User: The target is an RWD domain-containing protein from the virilis group.

Target sequence: MSECEEAERKDKLESVARFNKNLQSNEVLTLHYLGLPYMVLCRSPQLRLKVPLSTCNYLDGETEGIALQLIFTCPANYPLQLPIVEMVEKRNVNRELDKKLREEIAVALEQHLGLYMIVPVVTRVQMLLNNELRHH

Starting antibody Fv, numbered sequentially along its heavy (H:) and light (L:) chains: VH: EVQLVESGGGLVQPGGSLRLSCAASGYTFSSYSINWVRQAPGKGLEWVGWIDASTGITTYAADFKRRFTFSLDTSKSTAYLQMNSLRAEDTAVYYCAKEYYRPGLGAYYFDVWGQGTLVTVSS VL: DIQLTQSPSSLSASVGDRVTITCSASQDVPKQLNWYQQKPGKAPKVLIYFASRLQSGVPSRFSGSGSGTDFTLTISSLQPEDFATYYCQQTLELPFTFGQGTKVEIK

In silico complex, binder last:
């Protein structure tokens, strides 16, 4: 490979990385303007966001209602690669629900590969939490 | 009753190390994040960093990232702050605080603070 | 990082006075803004969260307002026990940041 070809390939890779970083910034702005709750944990070297979720009947200290938070860790080439999604600060989430949530998150991520994934994942999880409430 | 109790503060020489403890009680430790905040004498509040009690995921303020390390002992409901390469400017009262999320609002705030532990870095 | 600037840095007021403290954010933080009170030798405690919500057990003379970049803490009738330093805090983005503080002294 000539030095000119290597330099051109390197420059294109840097341009793609810059483009993906801009897409990630735009996704955060979208959450902001939609009025969805979120907290930015880190923008560099990887975008990390914490998104809270709860059922409408959740009260602190009660056994009814469900709450949790999702941490999205986005690789540099997100949304071309899946983020890591972790559930934290779980409240009233039993083992069966935890498993269902993990499965539904995985499905939502795969269905949106190459697209913005945070709103779809949050929406899927919110629907699952609301459906779990119906069975109690 | 929800309580946080810091300990481990004291006098240390520049370049030294110290480990602070934050013992939690009265709540489910893994359900809430612990934040570390410091306050130099006569100065304001400065956020040091954050650790999730269930996963150990951490974020540090940039100034502390290379010198300070958070850890957990979940069996004791205790968070730790390991401070290395201490400098005179690290002299402060160190607090741990429980991060609370208010469902329905998307509101975060520190609902319970420990009493603080004093770290003095001096020759 | 999101910077918070409080005004004034200190003030003196009489019992019964209306006191207003402002906090300006360097970027939009919708309602992700809290107010803490700290008395000498004590840990801070939350007064107001989510810009305007009063924490349980906090006297109703305390109120918060604002959204976006400009926020206000108001004490409608200052009491002797309100001698303290007040801090705003944003929680939209890490690092969490605090205002530099406002020291309130009772004449």
């Amino acid at each position: 490979m000539s030095e000119c070809e290597e330099a051109e390939r390197k420059d294109k890779l840097e341009s793609v990385a810059r483009f993906n970083k801009n897409l990630q910034s735009n996704e955060v702005l979208t959450l902001h303007y939609l009025g969805l709750p979120y907290m930015v944990l880190c923008r560099s070297p990887q975008l990390r966001l914490k998104v809270p979720l709860s059922t409408c009947n959740y009260l602190d200290g009660e056994t009814e209602g469900i709450a949790l938070q999702l941490i999205f860790t986005c690789p540099a080439n997100y949304p071309l690669q899946l983020p890591i999604v972790e559930m934290v600060e779980k409240r009233n989430v039993n083992r069966e629900l935890d498993k269902k949530l993990r499965e539904e998150i995985a499905v939502a991520l795969e269905q949106h590969l190459g697209l913005y994934m945070i709103v779809p994942v949050v929406t899927r999880v919110q629907m699952l939490l609301n459906n779990e409430l119906r069975h109690h | 009753e929800v309580q946080l109790v810091e300990s481990g503060g004291g006098l240390v020489q520049p370049g030294g190390s110290l480990r602070l403890s934050c013992a939690a009680s009265g709540y489910t430790f893994s359900s809430y994040s612990i934040n570390w905040v410091r306050q130099a004498p006569g100065k304001g509040l400065e956020w040091v960093g954050w650790i999730d009690a269930s996963t150990g995921i951490t974020t540090y303020a940039a100034d502390f990232k290379r010198r300070f390390t958070f850890s957990l002992d979940t069996s004791k409901s205790t968070a730790y702050l390991q401070m290395n390469s201490l400098r005179a400017e690290d002299t402060a009262v160190y607090y741990c605080a429980k991060e609370y999320y208010r469902p329905g609002l998307g509101a975060y705030y520190f609902d319970v603070w420990g009493q603080g532990t004093l770290v003095t870095v001096s020759s | 990082d999101i910077q918070l600037t409080q005004s004034p840095s200190s003030l003196s007021a009489s019992v019964g006075d209306r006191v207003t403290i402002t906090c300006s954010a360097s970027q939009d933080v919708p309602k992700q803004l809290n107010w803490y009170q700290q008395k000498p030798g004590k840990a801070p405690k939350v007064l107001i969260y989510f810009a305007s919500r009063l924490q349980s057990g906090v006297p109703s003379r305390f109120s918060g307002s604002g959204s976006g970049t400009d926020f206000t803490l108001t004490i409608s009738s200052l009491q002797p026990e309100d001698f303290a330093t007040y801090y705003c805090q944003q929680t939209l983005e890490l690092p969490f940041t605090f205002g530099q503080g406002t020291k309130v002294e009772i004449k």

Expert: Every structure and effect on binding described here comes from computation, not experiment.

User: Is H:Y100Q/L:L92K predicted to be enhancing, neutral or detrimental for affinity?

Expert: Neutral, so the start remains the baseline. In CDR-H3, H:Gln100 replaces tyrosine packing on target Asp60 with hydrogen bonds to Asp60 and Arg91. In CDR-L3, L:Lys92 preserves leucine's contacts with target Tyr38 and Val40. Gains and losses elsewhere may cancel.

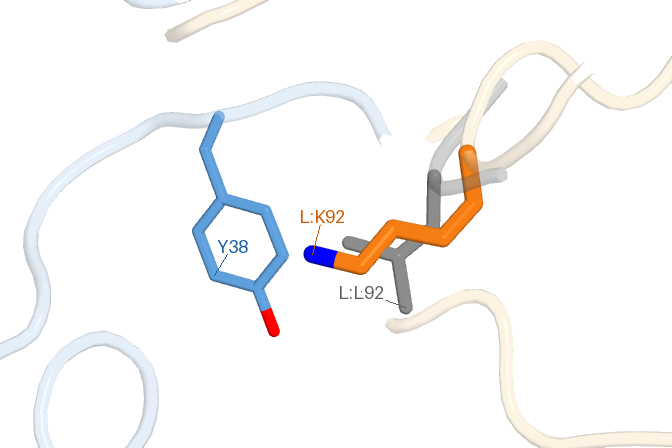
L:L92K beside target Tyr38, with the old side chain gray, the new one orange and target residues blue. In every panel, a dashed line is a polar contact in that particular model; the discussion ignores those that don't recur across predictions.

User: How does H:Y101T/H:Y109W change predicted affinity?

Expert: It probably raises it, and this variant becomes the baseline. In CDR-H3, H:Tyr101 packs on target Pro52 and Gln69, whereas the smaller threonine hydrogen-bonds to Gln69. Position H:109 makes no lasting contact with either side chain, but neither swap can be credited alone.

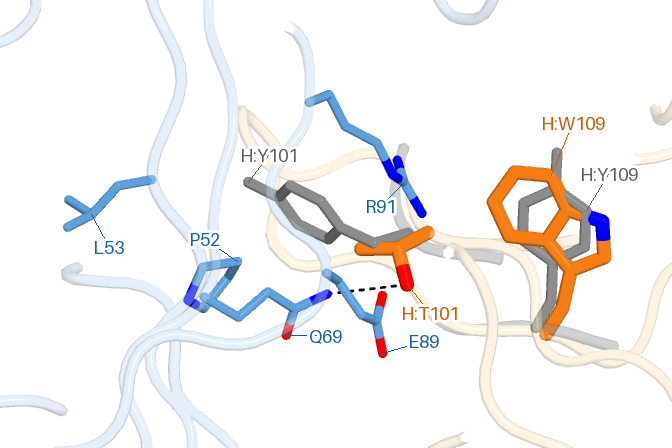
H:Y101T/H:Y109W with target Pro52, Gln69 and Arg91.

User: How does H:T58N/L:P30R/L:L92Y/L:L94E alter modelled recognition of the target?

Expert: Recognition worsens greatly. The pose shifts, and H:Asn58 in CDR-H2 loses the backbone bond to target Arg48. L:Arg30 and L:Tyr92 add contacts with target Tyr38, but L:Glu94 gives up leucine's packing on Met39. A carboxylate plausibly suits that hydrophobic strand poorly.

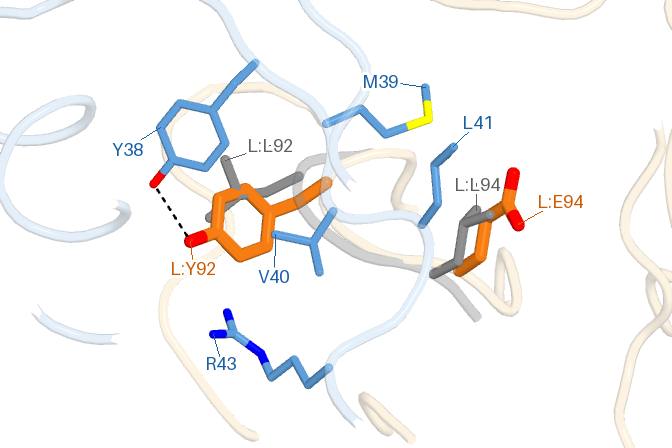
L:L94E/L:L92Y with target Tyr38, Met39, Val40 and Leu41.

User: Will H:Y100F/L:E93D let the binder engage more strongly in the model?

Expert: No, far less strongly. H:Phe100 lacks tyrosine's hydroxyl and loses both the hydrogen bond and packing with target Asp60. In CDR-L3, the shorter L:Asp93 keeps the salt bridge to target Arg43 but stops packing against it. These small changes do not fully explain the drop.

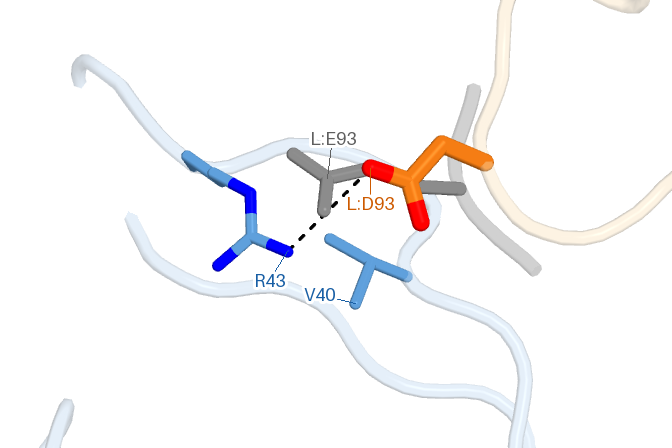
L:E93D with target Val40 and Arg43.

User: How would you classify the predicted effect of H:Y32L/H:D52G/L:T91M/L:F96L on affinity?

Expert: Strongly detrimental. In CDR-H1, H:Leu32 loses tyrosine's hydrogen bond to target Asp60 and packing on Arg91. In CDR-H2, H:Gly52 removes a like charge near target Glu89, but also the packing on Val88. L:Met91 gains contact with target Met39 as L:Leu96 loses it, so the heavy-chain losses may matter more.

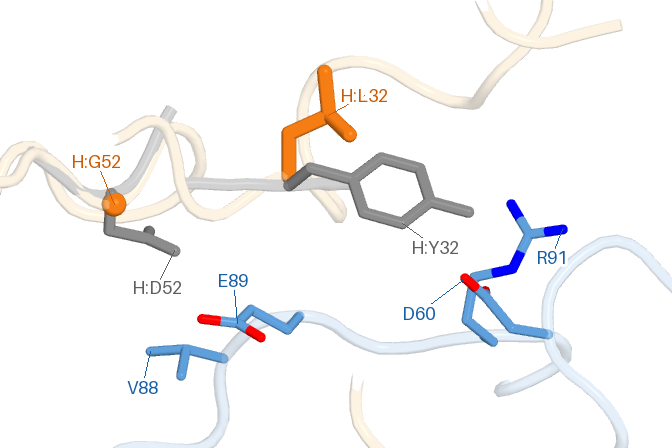
H:Y32L/H:D52G with target Asp60, Val88, Glu89 and Arg91.

User: What does H:G104K/L:L92K do to predicted affinity?

Expert: It probably raises it, and both swaps join the baseline. In CDR-H3, H:Gly104 bonds to target Ser54 through its own backbone, while lysine's long side chain reaches Ser54's backbone. L:Lys92 again preserves the Tyr38 and Val40 contacts. Its earlier appearance in a neutral variant hints that H:Lys104 contributes, without proving it.

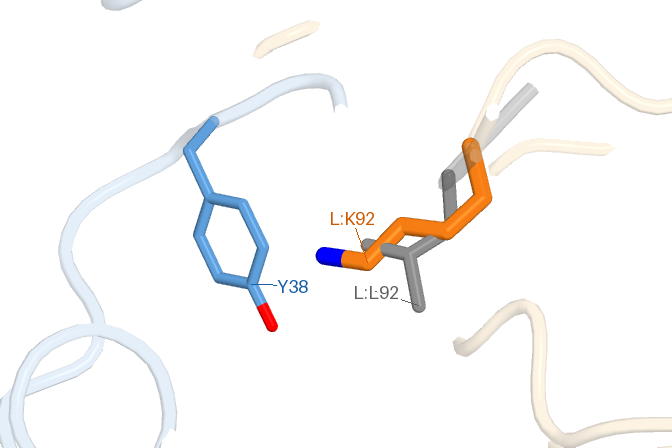
L:L92K with target Tyr38.

User: What happens to modelled recognition with H:S33T/H:L105M/L:L94I/L:F96Y?

Expert: It worsens. H:Thr33 still hydrogen-bonds to target Glu89, H:Met105 still only grazes Pro37, and L:Ile94 and L:Tyr96 keep their hold on the Met39 strand. H:Ser31 loses a bond to target Lys90, but the contacts offer no clear explanation.

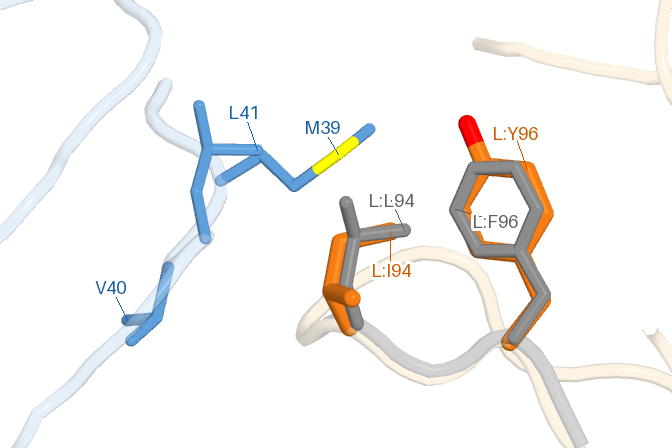
L:L94I/L:F96Y with target Met39, Val40 and Leu41.

User: Is H:G106I/L:L94I expected to strengthen engagement?

Expert: No, it weakens it greatly. H:Gly106 in CDR-H3 only brushes target Pro37 and Pro52. Isoleucine packs on Pro37, but the loop loses its salt bridge to target Lys50 and bonds to Ser54 and Gln69, suggesting that bulk displaces it. The branched L:Ile94 also loses target Met39.

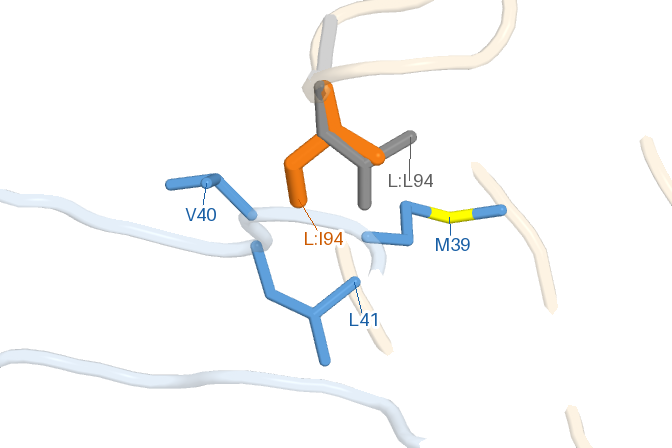
L:L94I with target Met39, Val40 and Leu41.

User: Is H:Y100N/H:P103Y/H:G106F/L:E93V predicted to be enhancing, neutral or detrimental?

Expert: Strongly detrimental. The aromatic H:Tyr103 and H:Phe106 touch much more of the target around Pro52, while H:Asn100 retreats from Asp60. L:Val93 cannot form a salt bridge with target Arg43, and L:Lys92 loses Tyr38 and Val40. The added packing apparently cannot replace that CDR-L3 anchor.

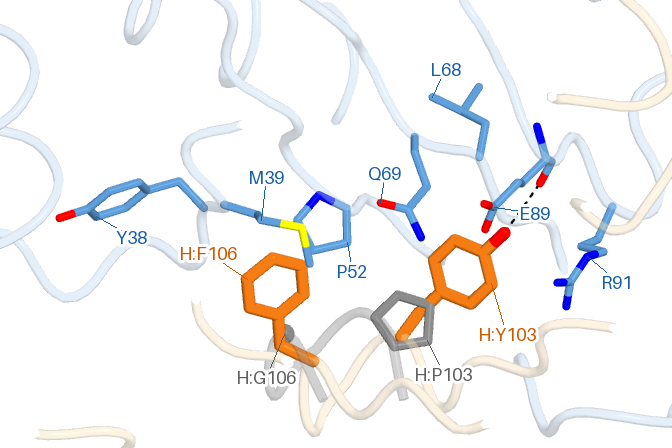
H:P103Y/H:G106F with target Tyr38, Met39, Pro52 and Gln69.

User: How does H:G106L/L:D28Q change expected affinity?

Expert: It probably lowers it sharply. H:Leu106 packs on target Pro37, and L:Gln28 in CDR-L1 loses only a marginal contact with His32. The contacts explain little, but every bulky replacement of H:Gly106 so far accompanies a large drop, so the loop may need glycine's compactness or flexibility.

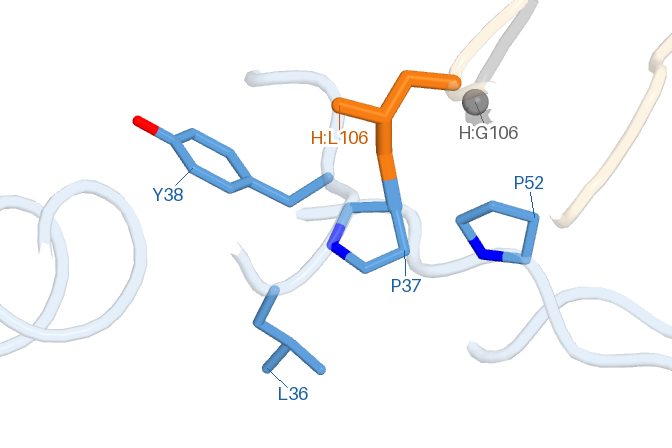
H:G106L with target Pro37, Tyr38 and Pro52.

User: How does H:S31I/H:Y108R alter predicted recognition?

Expert: It is essentially unchanged, and the baseline stays. In CDR-H1, H:Ile31 trades bonds to target Lys90 and Arg91 for packing on Arg91. In CDR-H3, H:Arg108 keeps tyrosine's Met39 and Lys50 packing and Gln69 bond, but puts positive charge beside target Lys50, which loses its salt bridge. New CDR-H2 packing may compensate.

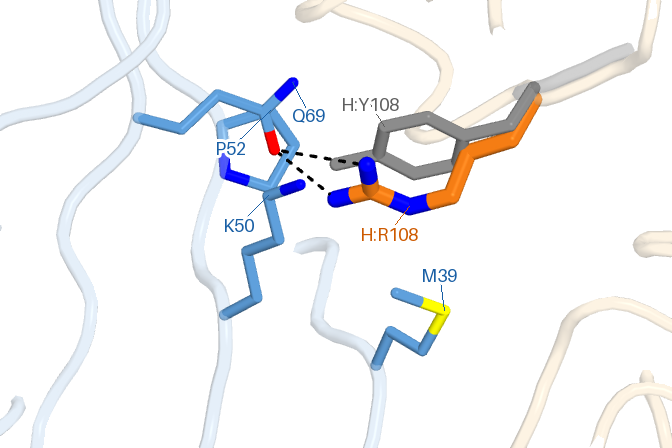
H:Y108R with target Met39, Lys50 and Gln69.

User: Will H:S31G/H:Y100Q/L:Q32A/L:F96L give stronger modelled engagement?

Expert: Yes, and this variant becomes the baseline. H:Gly31 loses target Lys90 but keeps the backbone bond to Arg91, which needs no side chain. H:Gln100 leaves target Asp60, L:Ala32 drops a faint Tyr38 contact, and L:Leu96 only grazes Met39. L:Lys92 gains a bond to Tyr38's backbone. With contacts mostly lost, the cause is unclear, though Asp60 appears dispensable.

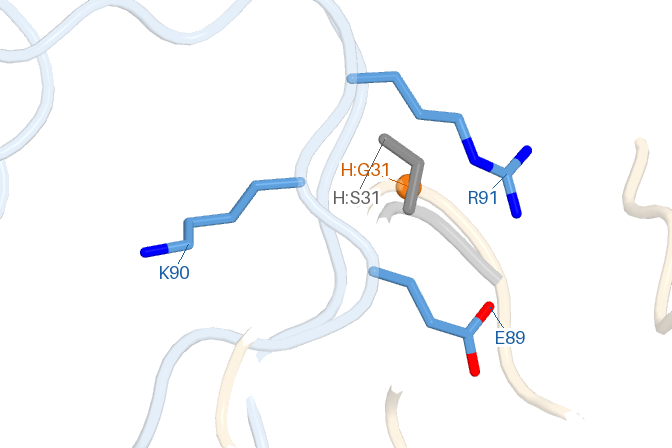
H:S31G with target Glu89, Lys90 and Arg91.

User: How would you classify the computed effect of H:Y32M/H:T101D on affinity?

Expert: Strongly detrimental. In the baseline, H:Tyr32 packs on target Arg91 and H:Thr101 hydrogen-bonds to it. Both replacements keep only glancing contact, and the aspartate forms no salt bridge despite its opposite charge. H:Pro103 also slips off target Pro52. Losing the grip on Arg91 is a plausible cause.

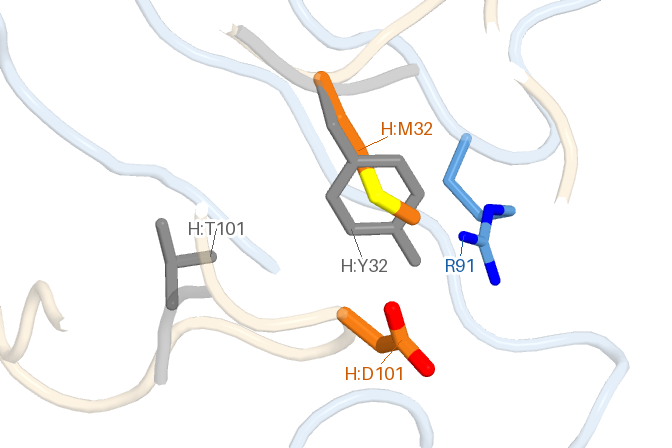
H:T101D/H:Y32M with target Arg91, the old binder laid onto the new pose.

User: How does H:Y32K/H:S54D/H:T55N/H:Y108N change predicted affinity?

Expert: It probably lowers it. H:Lys32 gains a salt bridge to target Asp60 but sits near the like-charged Arg91. In CDR-H2, H:Asp54 and H:Asn55 turn faint contacts into bonds to the backbone of target Lys90 and Met87. The short H:Asn108 loses target Lys50 and Gln69 and most contact with Met39, which may outweigh those gains.

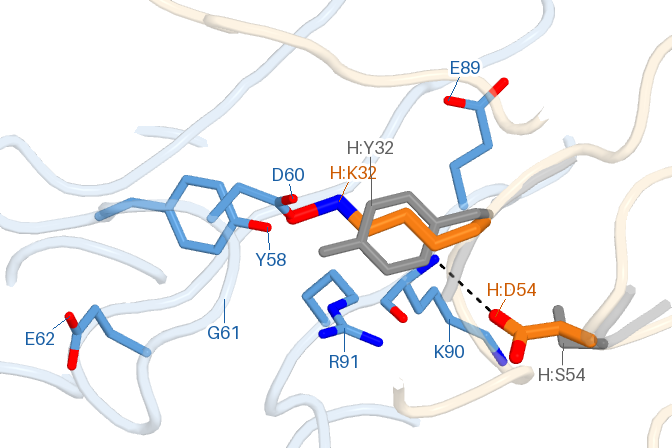
H:Y32K/H:S54D with target Asp60, Lys90 and Arg91.

User: How does L:Y49F/L:T91N affect modelled recognition?

Expert: It stays about the same, so neither swap is kept. Framework position L:49 has no steady target contact either way, and L:Asn91 in CDR-L3 skims target Met39 as threonine does. Both seem peripheral.

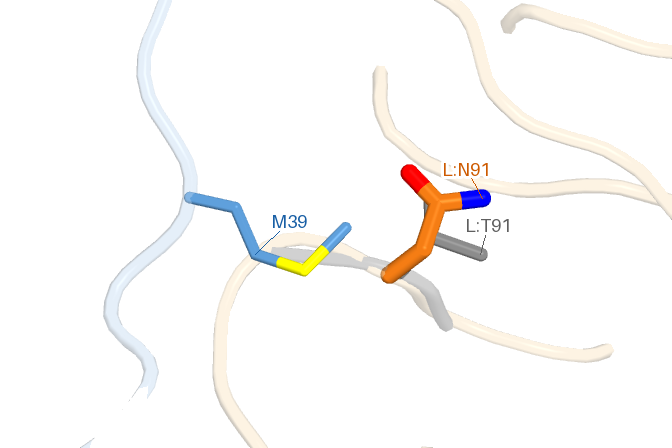
L:T91N with target Met39.

User: Which design is best overall, and what does this target want?

Expert: The best carries H:S31G/H:Y100Q/H:Y101T/H:G104K/H:Y109W/L:Q32A/L:L92K/L:F96L. It is predicted to bind far better than the start, with a confidently modelled interface.

Final sequence: VH: EVQLVESGGGLVQPGGSLRLSCAASGYTFSGYSINWVRQAPGKGLEWVGWIDASTGITTYAADFKRRFTFSLDTSKSTAYLQMNSLRAEDTAVYYCAKEQTRPKLGAYWFDVWGQGTLVTVSS VL: DIQLTQSPSSLSASVGDRVTITCSASQDVPKALNWYQQKPGKAPKVLIYFASRLQSGVPSRFSGSGSGTDFTLTISSLQPEDFATYYCQQTKELPLTFGQGTKVEIK

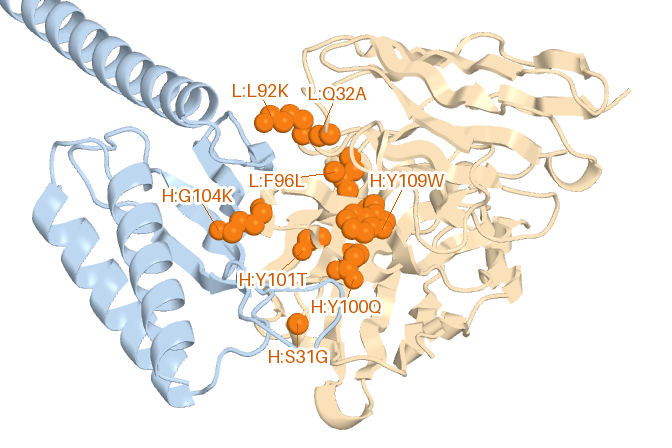
The final complex, with the target pale blue, the binder pale orange and side chains that differ from the start as orange spheres.

Swaps always come in groups, so preferences at single positions are inferences. On the light chain, the predictions favor CDR-L3 paired with the backbone of target Val40. L:Lys92 lies against Tyr38, the long acidic L:Glu93 meets Arg43, and the hydrophobic L:Leu94 covers Met39 and Leu41.

On the heavy chain, they favor the aromatic H:Tyr32 and small polar H:Thr101 at target Arg91, and H:Lys104 donating a hydrogen bond to Ser54. Position H:108 seems to need a large side chain spanning target Met39, Lys50 and Gln69. The best design also has H:Trp50 on Met39 and Leu41, H:Asp52 on Val88, H:Pro103 on Pro52 and Tyr58, and H:Glu99 paired with Lys50.

The predictions disfavor bulk at H:Gly106, shorter side chains at L:Glu93, replacing H:Tyr32 or L:Leu94, and adding contacts at the expense of these anchors.